The target, endoribonuclease YbeY from an unclassified Peregrinibacteria bacterium: MLYFNFINETNRKVQKSNLMQLVDKTYVVMKSYVDKKLKGLDGQFDCIIVDDKTIHKINKEHRHKDKPTDVITFAYLEVTDWETVEEGLVVGDIFISIDTAERQAKEKGHSLKREIEILFVHGVLHALGFDHNNDEEEAEMEGWAKKILD

The starting design, a 65-residue minibinder with three helices: MSKEKREEYRFIVEMFAKRQAEKAKNTPAEKLIEKVRRKLKTEKNELVIMFLERYLELLEERAKQ

Computed backbone of the complex, before any changes:
């Protein structure tokens, strides 16, 4: 099973109920993959809504990129020891800049709510082990994202 | 692995180790220390070793308190 904690570090309103539904749908759509990847353990994601200043600081200090970005995912599966983790698995932390998400939503012609959903689903998939190493993995990731966001 | 990538993993390990220590705060530190030390004897994955070493440090500090 998948679930998440929601943390809003901004003064902007963001409804977590939509993100809860996307986490549930991720598990339904990807059950076989998730159960195998997490060795049958329950998995948790943290979704942290921040502003551009905060995500810029994270990006600069911990990824060596001196600019804001839309989403940063810290994925924990590669560093996890399956024998010593207790009481469920923290799969990743997903930081989303609401400021950048708003600009991207306007540019793309959809709501801020929709842009946050898109960024979150991509963060979840990244935390589950998808990345951008090759075209096949990227295409598979986008295929799952489309099904989850549909 | 580049120096920048290794530094990024060190931060990830720090965050994860602190999260695991908080989740395990009600489990006796000595039990966890024994488990982690045993696993370190056989673990070969560099990234998992980084986590286990940092987690061990946090657990050992807790045991002193």
């Amino acid at each position: 099973m998948l679930y998440f904690n929601f943390i809003n570090e901004t003064n902007r309103k963001v409804q977590k109920s939509n993100l809860m539904q996307l986490v549930d749908k991720t598990y339904v759509v990807m059950k076989s993959y998730v159960d195998k990847k997490l060795k049958g353990l329950d998995g948790q994601f943290d979704c942290i809504i921040v502003d551009d200043k905060t995500i810029h600081k994270i990006n600069k200090e911990h990824r060596h990129k001196d600019k804001p970005t839309d989403v940063i995912t810290f994925a924990y599966l590669e560093v996890t020891d399956w024998e010593t983790v207790e009481e469920g698995l923290v799969v990743g932390d997903i930081f989303i800049s609401i400021d950048t998400a708003e600009r991207q939503a306007k540019e793309k012609g959809h709501s801020l709510k929709r842009e946050i959903e898109i960024l979150f689903v991509h963060g979840v998939l990244h935390a589950l082990g998808f990345d951008h190493n090759n075209d096949e993995e990227e295409a598979e990731m986008e295929g799952w994202a489309k099904k989850i966001l549909d | 692995m580049s120096k920048e990538k290794r530094e990024e993993y060190r931060f990830i390990v720090e965050m994860f180790a602190k999260r695991q220590a908080e989740k395990a705060k009600n489990t006796p530190a000595e039990k966890l220390i024994e488990k982690v030390r045993r696993k370190l004897k056989t673990e070969k994955n560099e990234l998992v070793i980084m986590f286990l070493e940092r987690y061990l440090e946090l657990l050992e500090e807790r045991a002193k308190q």

The site on the target combines aromatic and hydrophobic residues (F74, Y76, V79, V90), a basic corner (H62, R63, H64) and many acids, including D46, D93 and several in the stretch from E78 to E87. None of these binders has been made or tested; all structures and binding effects are computed. Each trial makes one mutation in the current lead, initially the starting design, and is judged against it.

How would you characterise the effect of Y to A at position 9 on binding?

Prediction: Unfavourable; binding suffers. In the binder's first helix, Y9 hydrogen-bonds to the target's E78, while alanine has neither the reach nor a polar group and makes no lasting contact. The binder's L47 also leaves E78, and its K35 loses a hydrogen bond to the backbone of target E83. Y9 stays.

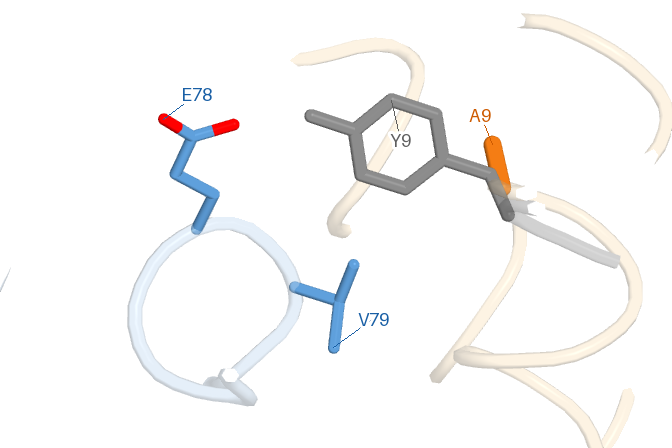
Y to A at position 9 beside target E78 and V79, with the old side chain gray, the new one orange and target residues blue. Each close-up shows one of several predicted models, with close polar atoms joined by dashes; some don't hold up in repeat predictions, and the text doesn't count them.

What happens to binding if we go with F to L at position 16?

Prediction: It improves. Leucine keeps this first-helix position against the target's Y76, V79 and T80, and adds V90. The binder's Q20 gains a hydrogen bond to the backbone of target T84, and its Y9 and L47 meet target V79, although its M15 and F51 lose some packing. A smaller, branched side chain may let the helix settle more closely. This variant becomes the current lead.

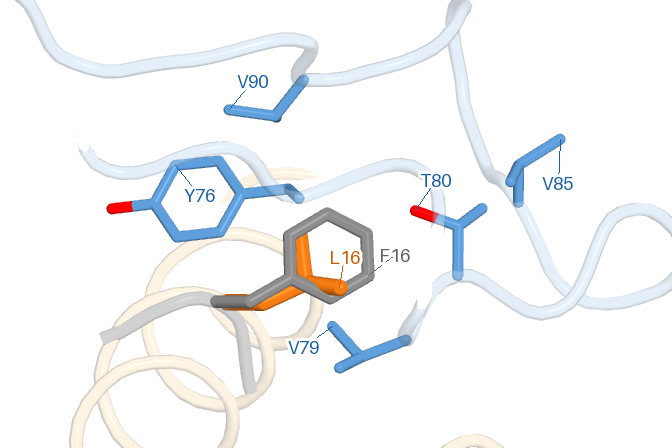
F to L at position 16, with target Y76, V79, T80, V85 and V90.

True or false: V to P at position 48 makes the binder hold less tightly than the current lead.

Prediction: True, it binds less tightly. Early in the third helix, the binder's V48 rests against the target's T80 and D81. Proline only grazes target E78, V79 and T80, probably because its ring ties back to the backbone and cannot fill the same space. We keep valine.

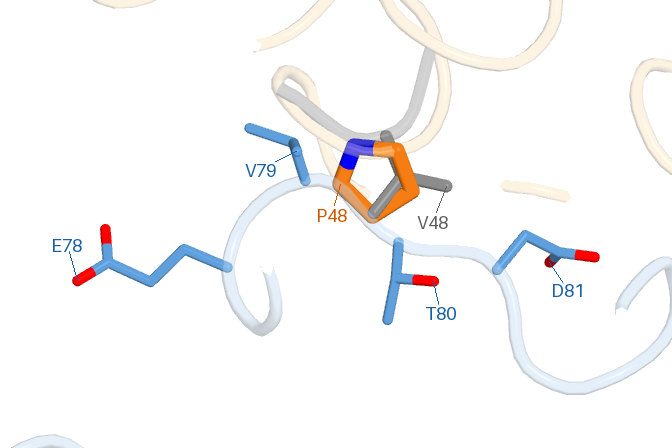
V to P at position 48, with target E78, V79, T80 and D81.

Should we worry that A to P at position 29 might wreck binding?

Prediction: No, it seems to leave binding alone. Neither residue makes lasting contact with the target, and this position lies near the start of the second helix, where proline is often tolerated. The current lead is unchanged.

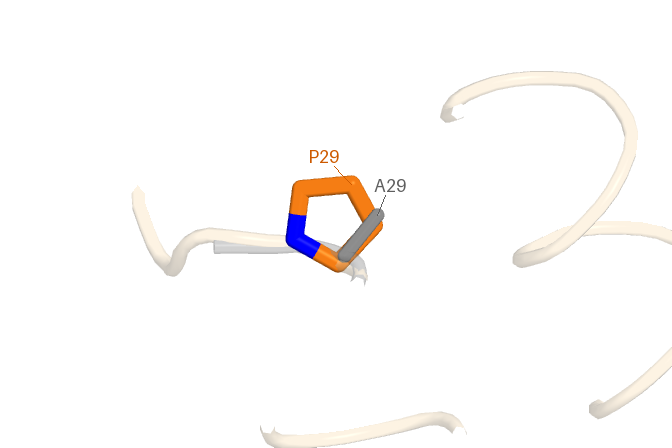
A to P at position 29, with no target residue near enough to draw.

What is the effect of Y to G at position 55?

Prediction: Very unfavourable; binding suffers greatly. The binder's Y55 only brushes the target's T84, yet with glycine there is no reliable bound arrangement. So light a contact hardly explains this. More likely, removing a large side chain and loosening the backbone undermines the third helix. Y55 stays.

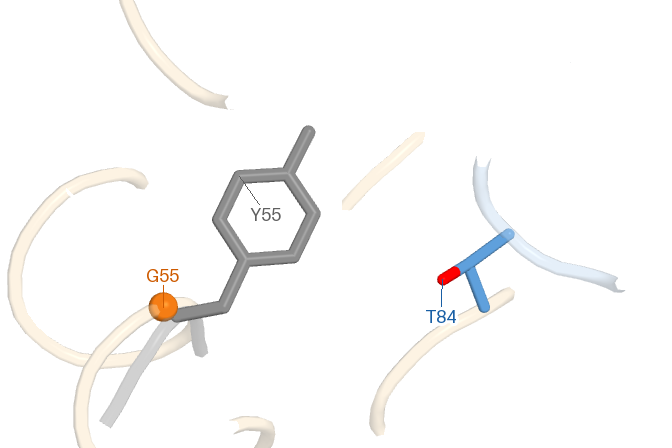
Y to G at position 55, with target T84.

What happens if we try F to K at position 11?

Prediction: Binding gets much weaker. From the first helix, the binder's F11 lies against the rings of the target's H62 and F74. Lysine holds no steady contact, and the binder docks differently. A flexible, charged chain appears to be a poor substitute for a flat ring here, and we set it aside.

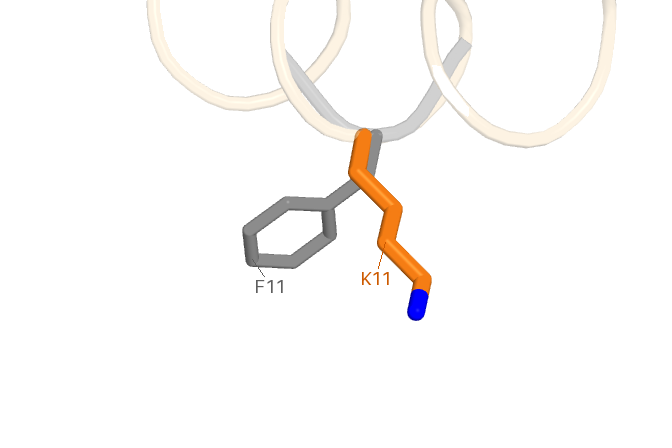
F to K at position 11, with the old binder laid onto the new pose and no target residue near enough to draw.

True or false: L to F at position 47 weakens binding.

Prediction: True, and by a large margin. Both side chains reach from the third helix to the target's V79, so the local contact does not explain it. Elsewhere, the binder's Q20 loses its bond to target T84 and its A24 leaves target E86, although its K23 and K39 gain polar contacts. The bulkier ring may shift how the binder sits. We keep leucine.

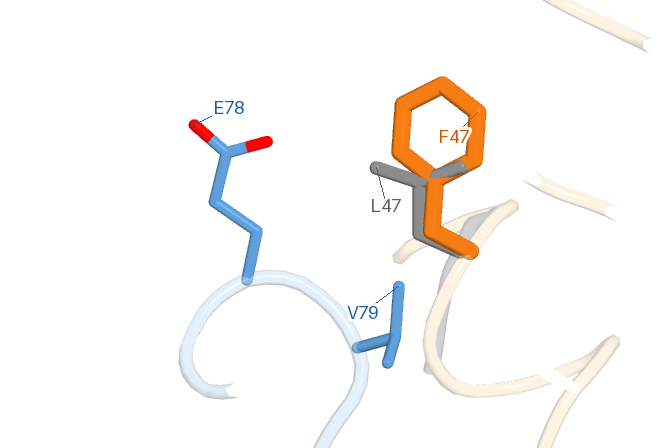
L to F at position 47, with target E78 and V79.

Is there reason to fear F to L at position 11?

Prediction: Yes, binding becomes much worse. Where phenylalanine meets the target's H62 and F74, leucine leaves the binder without a dependable placement. Being hydrophobic is apparently not enough at this position, so F11 remains.

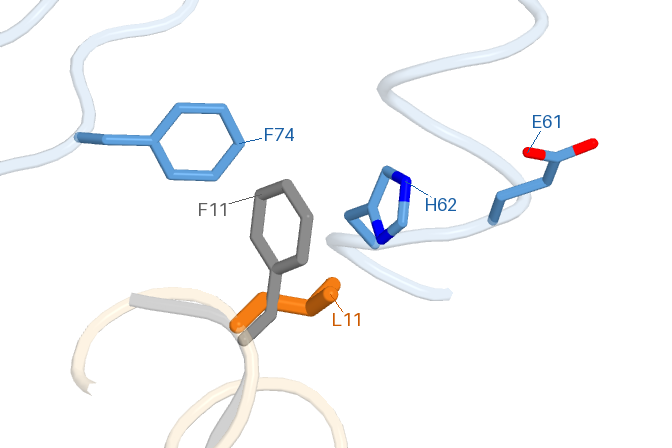
F to L at position 11, laid onto the earlier design's pose, with target E61, H62 and F74.

How would you describe the effect of V to E at position 13?

Prediction: Strongly unfavourable. The binder's V13, in the first helix, sits against the target's V79, and with glutamate no trustworthy complex emerges. The likely cost is putting a negative charge against a hydrophobic residue, with the target's acidic E78 close by. Valine stays.

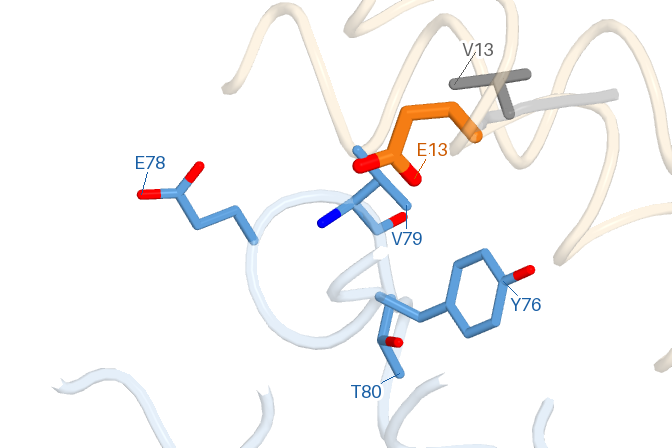
V to E at position 13, laid onto the earlier design's pose, with target Y76, E78, V79 and T80.

Where does K to A at position 39 leave binding?

Prediction: It gets far weaker. From the second helix, the binder's K39 forms a salt bridge with the target's D81 and lies along E83. Alanine offers neither charge nor length, and the binder has no convincing position on the target. This acidic loop seems to need a positive partner, and alanine is dropped.

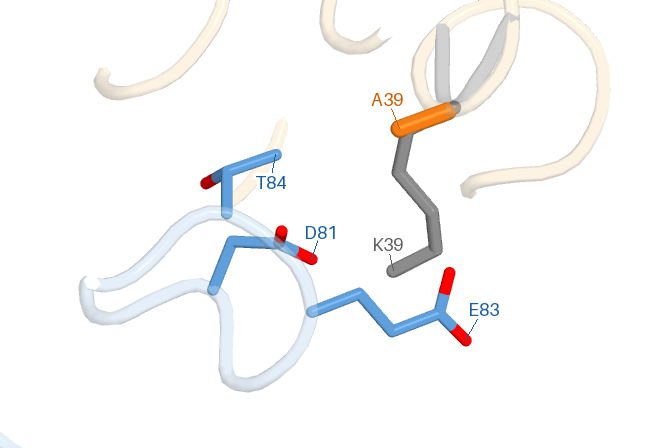
K to A at position 39, laid onto the earlier design's pose, with target D81, E83 and T84.

True or false: with E to N at position 8, the binder holds less tightly.

Prediction: True, its hold is weaker. The binder's E8, in the first helix, makes a salt bridge with the target's R63. Asparagine, shorter and uncharged, keeps no stable contact, and the bond from binder Q20 to target T84 also disappears. This basic corner of an otherwise acidic site seems to reward a negative charge. We keep E8.

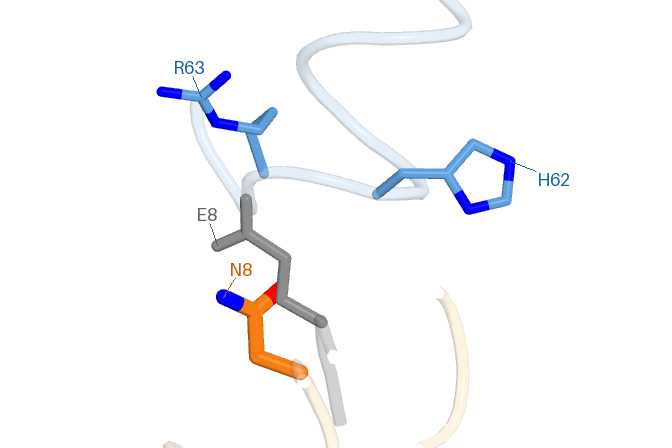
E to N at position 8, with target H62 and R63.

Should we be concerned about F to I at position 11?

Prediction: Yes, binding worsens. Isoleucine still touches the target's H62 but loses F74, and the binder's Q20 and A24 let go of the target's loop. The binder's M15 now meets F74, apparently without making up for the missing ring. The contacts do not reveal why isoleucine costs less than leucine. The current lead stands.

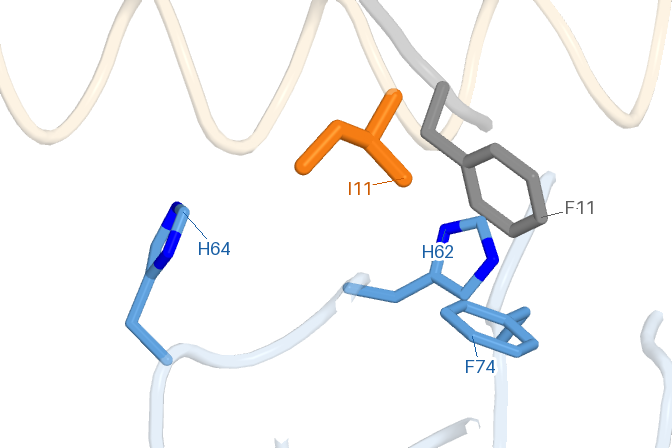
F to I at position 11, with target H62, H64 and F74.

Characterise the effect of K to Y at position 23.

Prediction: Unfavourable; binding declines. Late in the first helix, the binder's K23 hydrogen-bonds to the backbone of target E87 and lies against E87 and V90. Tyrosine keeps that bond but trades V90 for target Q44 and G88, while the binder's Q20 and A24 lose their loop contacts. A flexible, positive side chain probably suits this acidic turn better, so K23 stays.

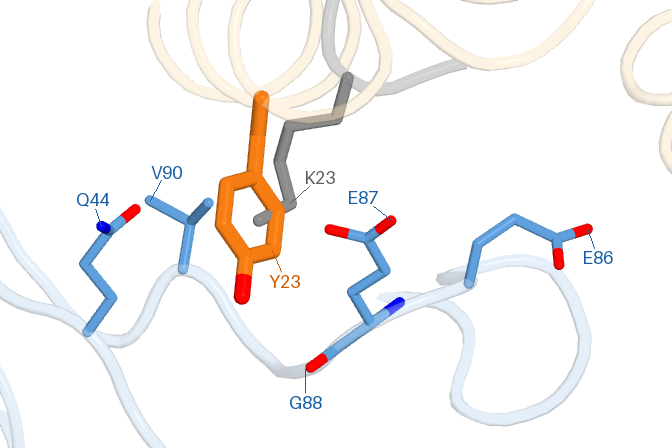
K to Y at position 23, with target Q44, E86, E87, G88 and V90.

What becomes of binding with F to Y at position 11?

Prediction: Nothing much; it is roughly unchanged. Tyrosine lies against the target's H62 and F74 just as phenylalanine does. That supports the idea that the aromatic ring is what matters, with the added hydroxyl tolerated but bringing no clear benefit. The current lead keeps F11.

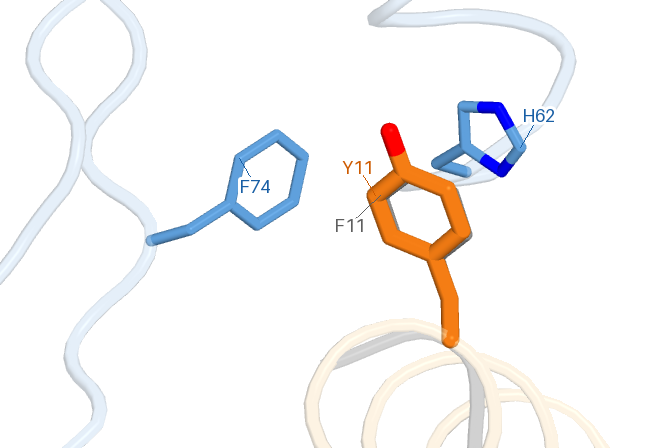
F to Y at position 11, with target H62 and F74.

True or false: R to P at position 19 loosens the binder's hold.

Prediction: True, it binds far less tightly. The binder's R19 forms salt bridges with the target's D46 and D93 and rests on V90. With proline, no credible bound structure appears. Proline both removes the charge and is likely to kink the first helix, and this trial cannot separate the two effects. R19 stays.

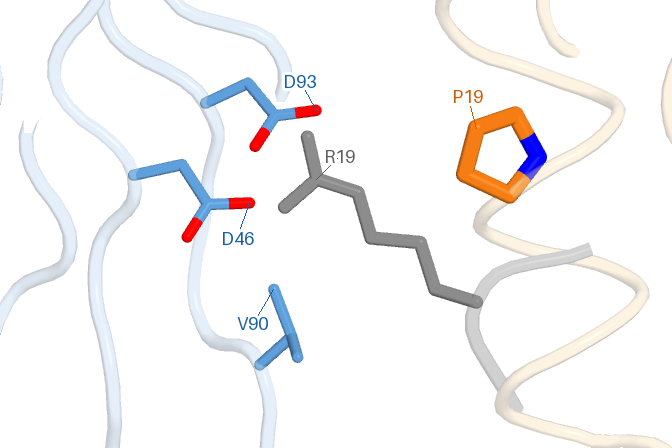
R to P at position 19, with target D46, V90 and D93.

Need we worry about K to R at position 39?

Prediction: No, it should enhance binding. Arginine preserves the salt bridge to the target's D81 and the contact with E83, and it also packs against D81. Its broad, flat charged group may fit this acidic loop more snugly. Elsewhere, the binder's K23 exchanges target V90 for a backbone bond to G88, and its L16 leaves target T80. This variant becomes the current lead.

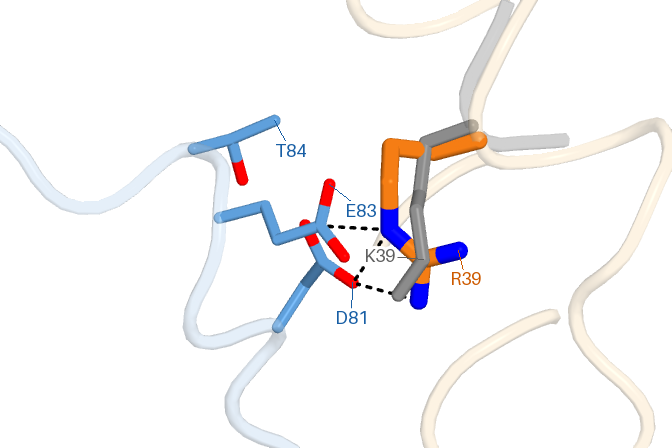
K to R at position 39, with target D81, E83 and T84.

With arginine now at position 39, what is the effect of V to P at position 48?

Prediction: Very unfavourable; binding suffers badly. Valine again packs against the target's T80 and D81, but this time proline yields no reliable complex at all. The direction matches the earlier trial, though the contacts do not explain the larger penalty. V48 remains.

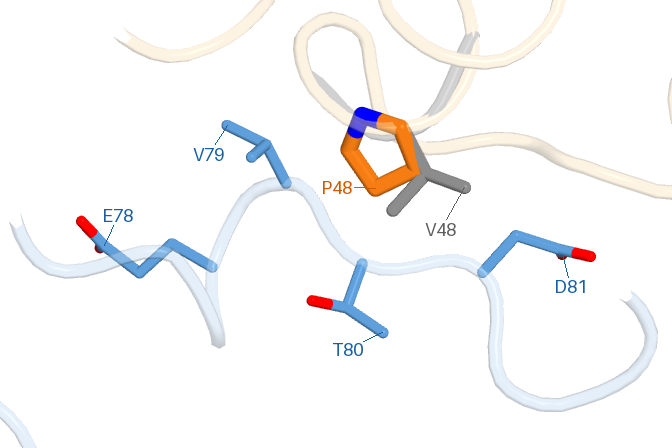
V to P at position 48, laid onto the earlier design's pose, with target E78, V79, T80 and D81.

What happens if we go with F to V at position 11?

Prediction: Binding gets weaker. Like isoleucine, valine keeps the target's H62 and loses F74. Along the same helix, the binder's E4 leaves target H64, its E8 loses the salt bridge to target R63, and its I12 leaves F74. The ring may help seat this whole end of the helix, and we retain it.

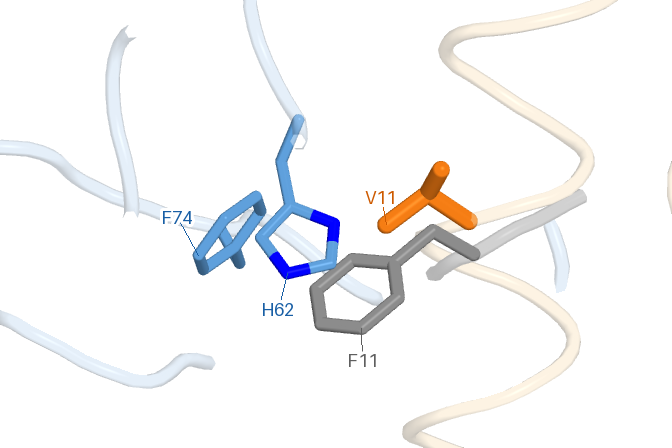
F to V at position 11, with target H62 and F74.

True or false: E to Q at position 43 gives weaker binding than the current lead.

Prediction: False; binding is roughly equal. In the loop before the third helix, the binder's E43 sits near the like-charged target D81. Glutamine replaces that pairing with a hydrogen bond, yet brings no clear gain, perhaps because the repulsion is mild in a flexible loop. The current lead keeps E43.

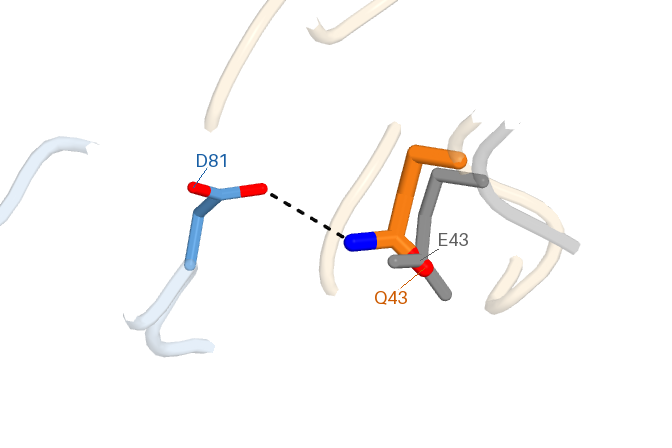
E to Q at position 43, with target D81.

The best design overall carries F to L at position 16 and K to R at position 39. It has a confidently modelled interface and is predicted to bind far better than the starting design.

Its sequence: MSKEKREEYRFIVEMLAKRQAEKAKNTPAEKLIEKVRRRLKTEKNELVIMFLERYLELLEERAKQ

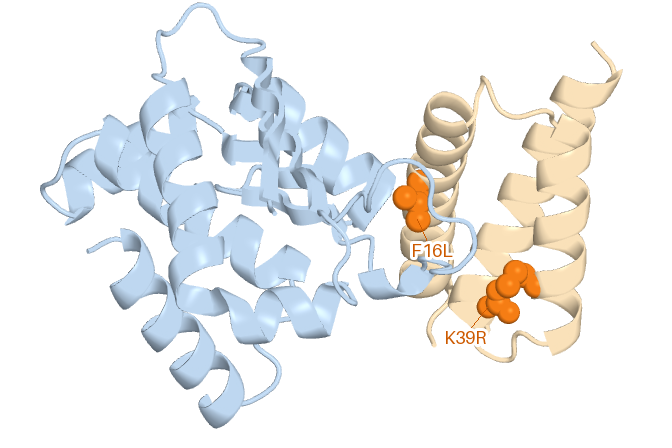
The final complex, with the target pale blue, the binder pale orange and the side chains that differ from the start as orange spheres.

So what does this target want from a binder? Along the first helix, the predictions favour an aromatic ring at position 11 against target H62 and F74, a hydrophobic residue at 13 against V79, and leucine over phenylalanine at 16 among Y76, V79 and V90. In the third helix, they favour leucine at 47 and valine at 48 against the target's V79 to D81.

Around that packing, they favour matched polar groups: glutamate at binder position 8 for target R63, tyrosine at 9 for E78, arginine at 19 for D46 and D93, lysine at 23 for the turn at E87, and a positive charge at 39, preferably arginine, for D81.

They argue against non-aromatic residues at binder position 11, an acid at 13, aromatic bulk at 23 or 47, and trimming away the side chains that make those polar links. They also disfavour proline at 19 or 48, and glycine at 55, even though that position hardly meets the target.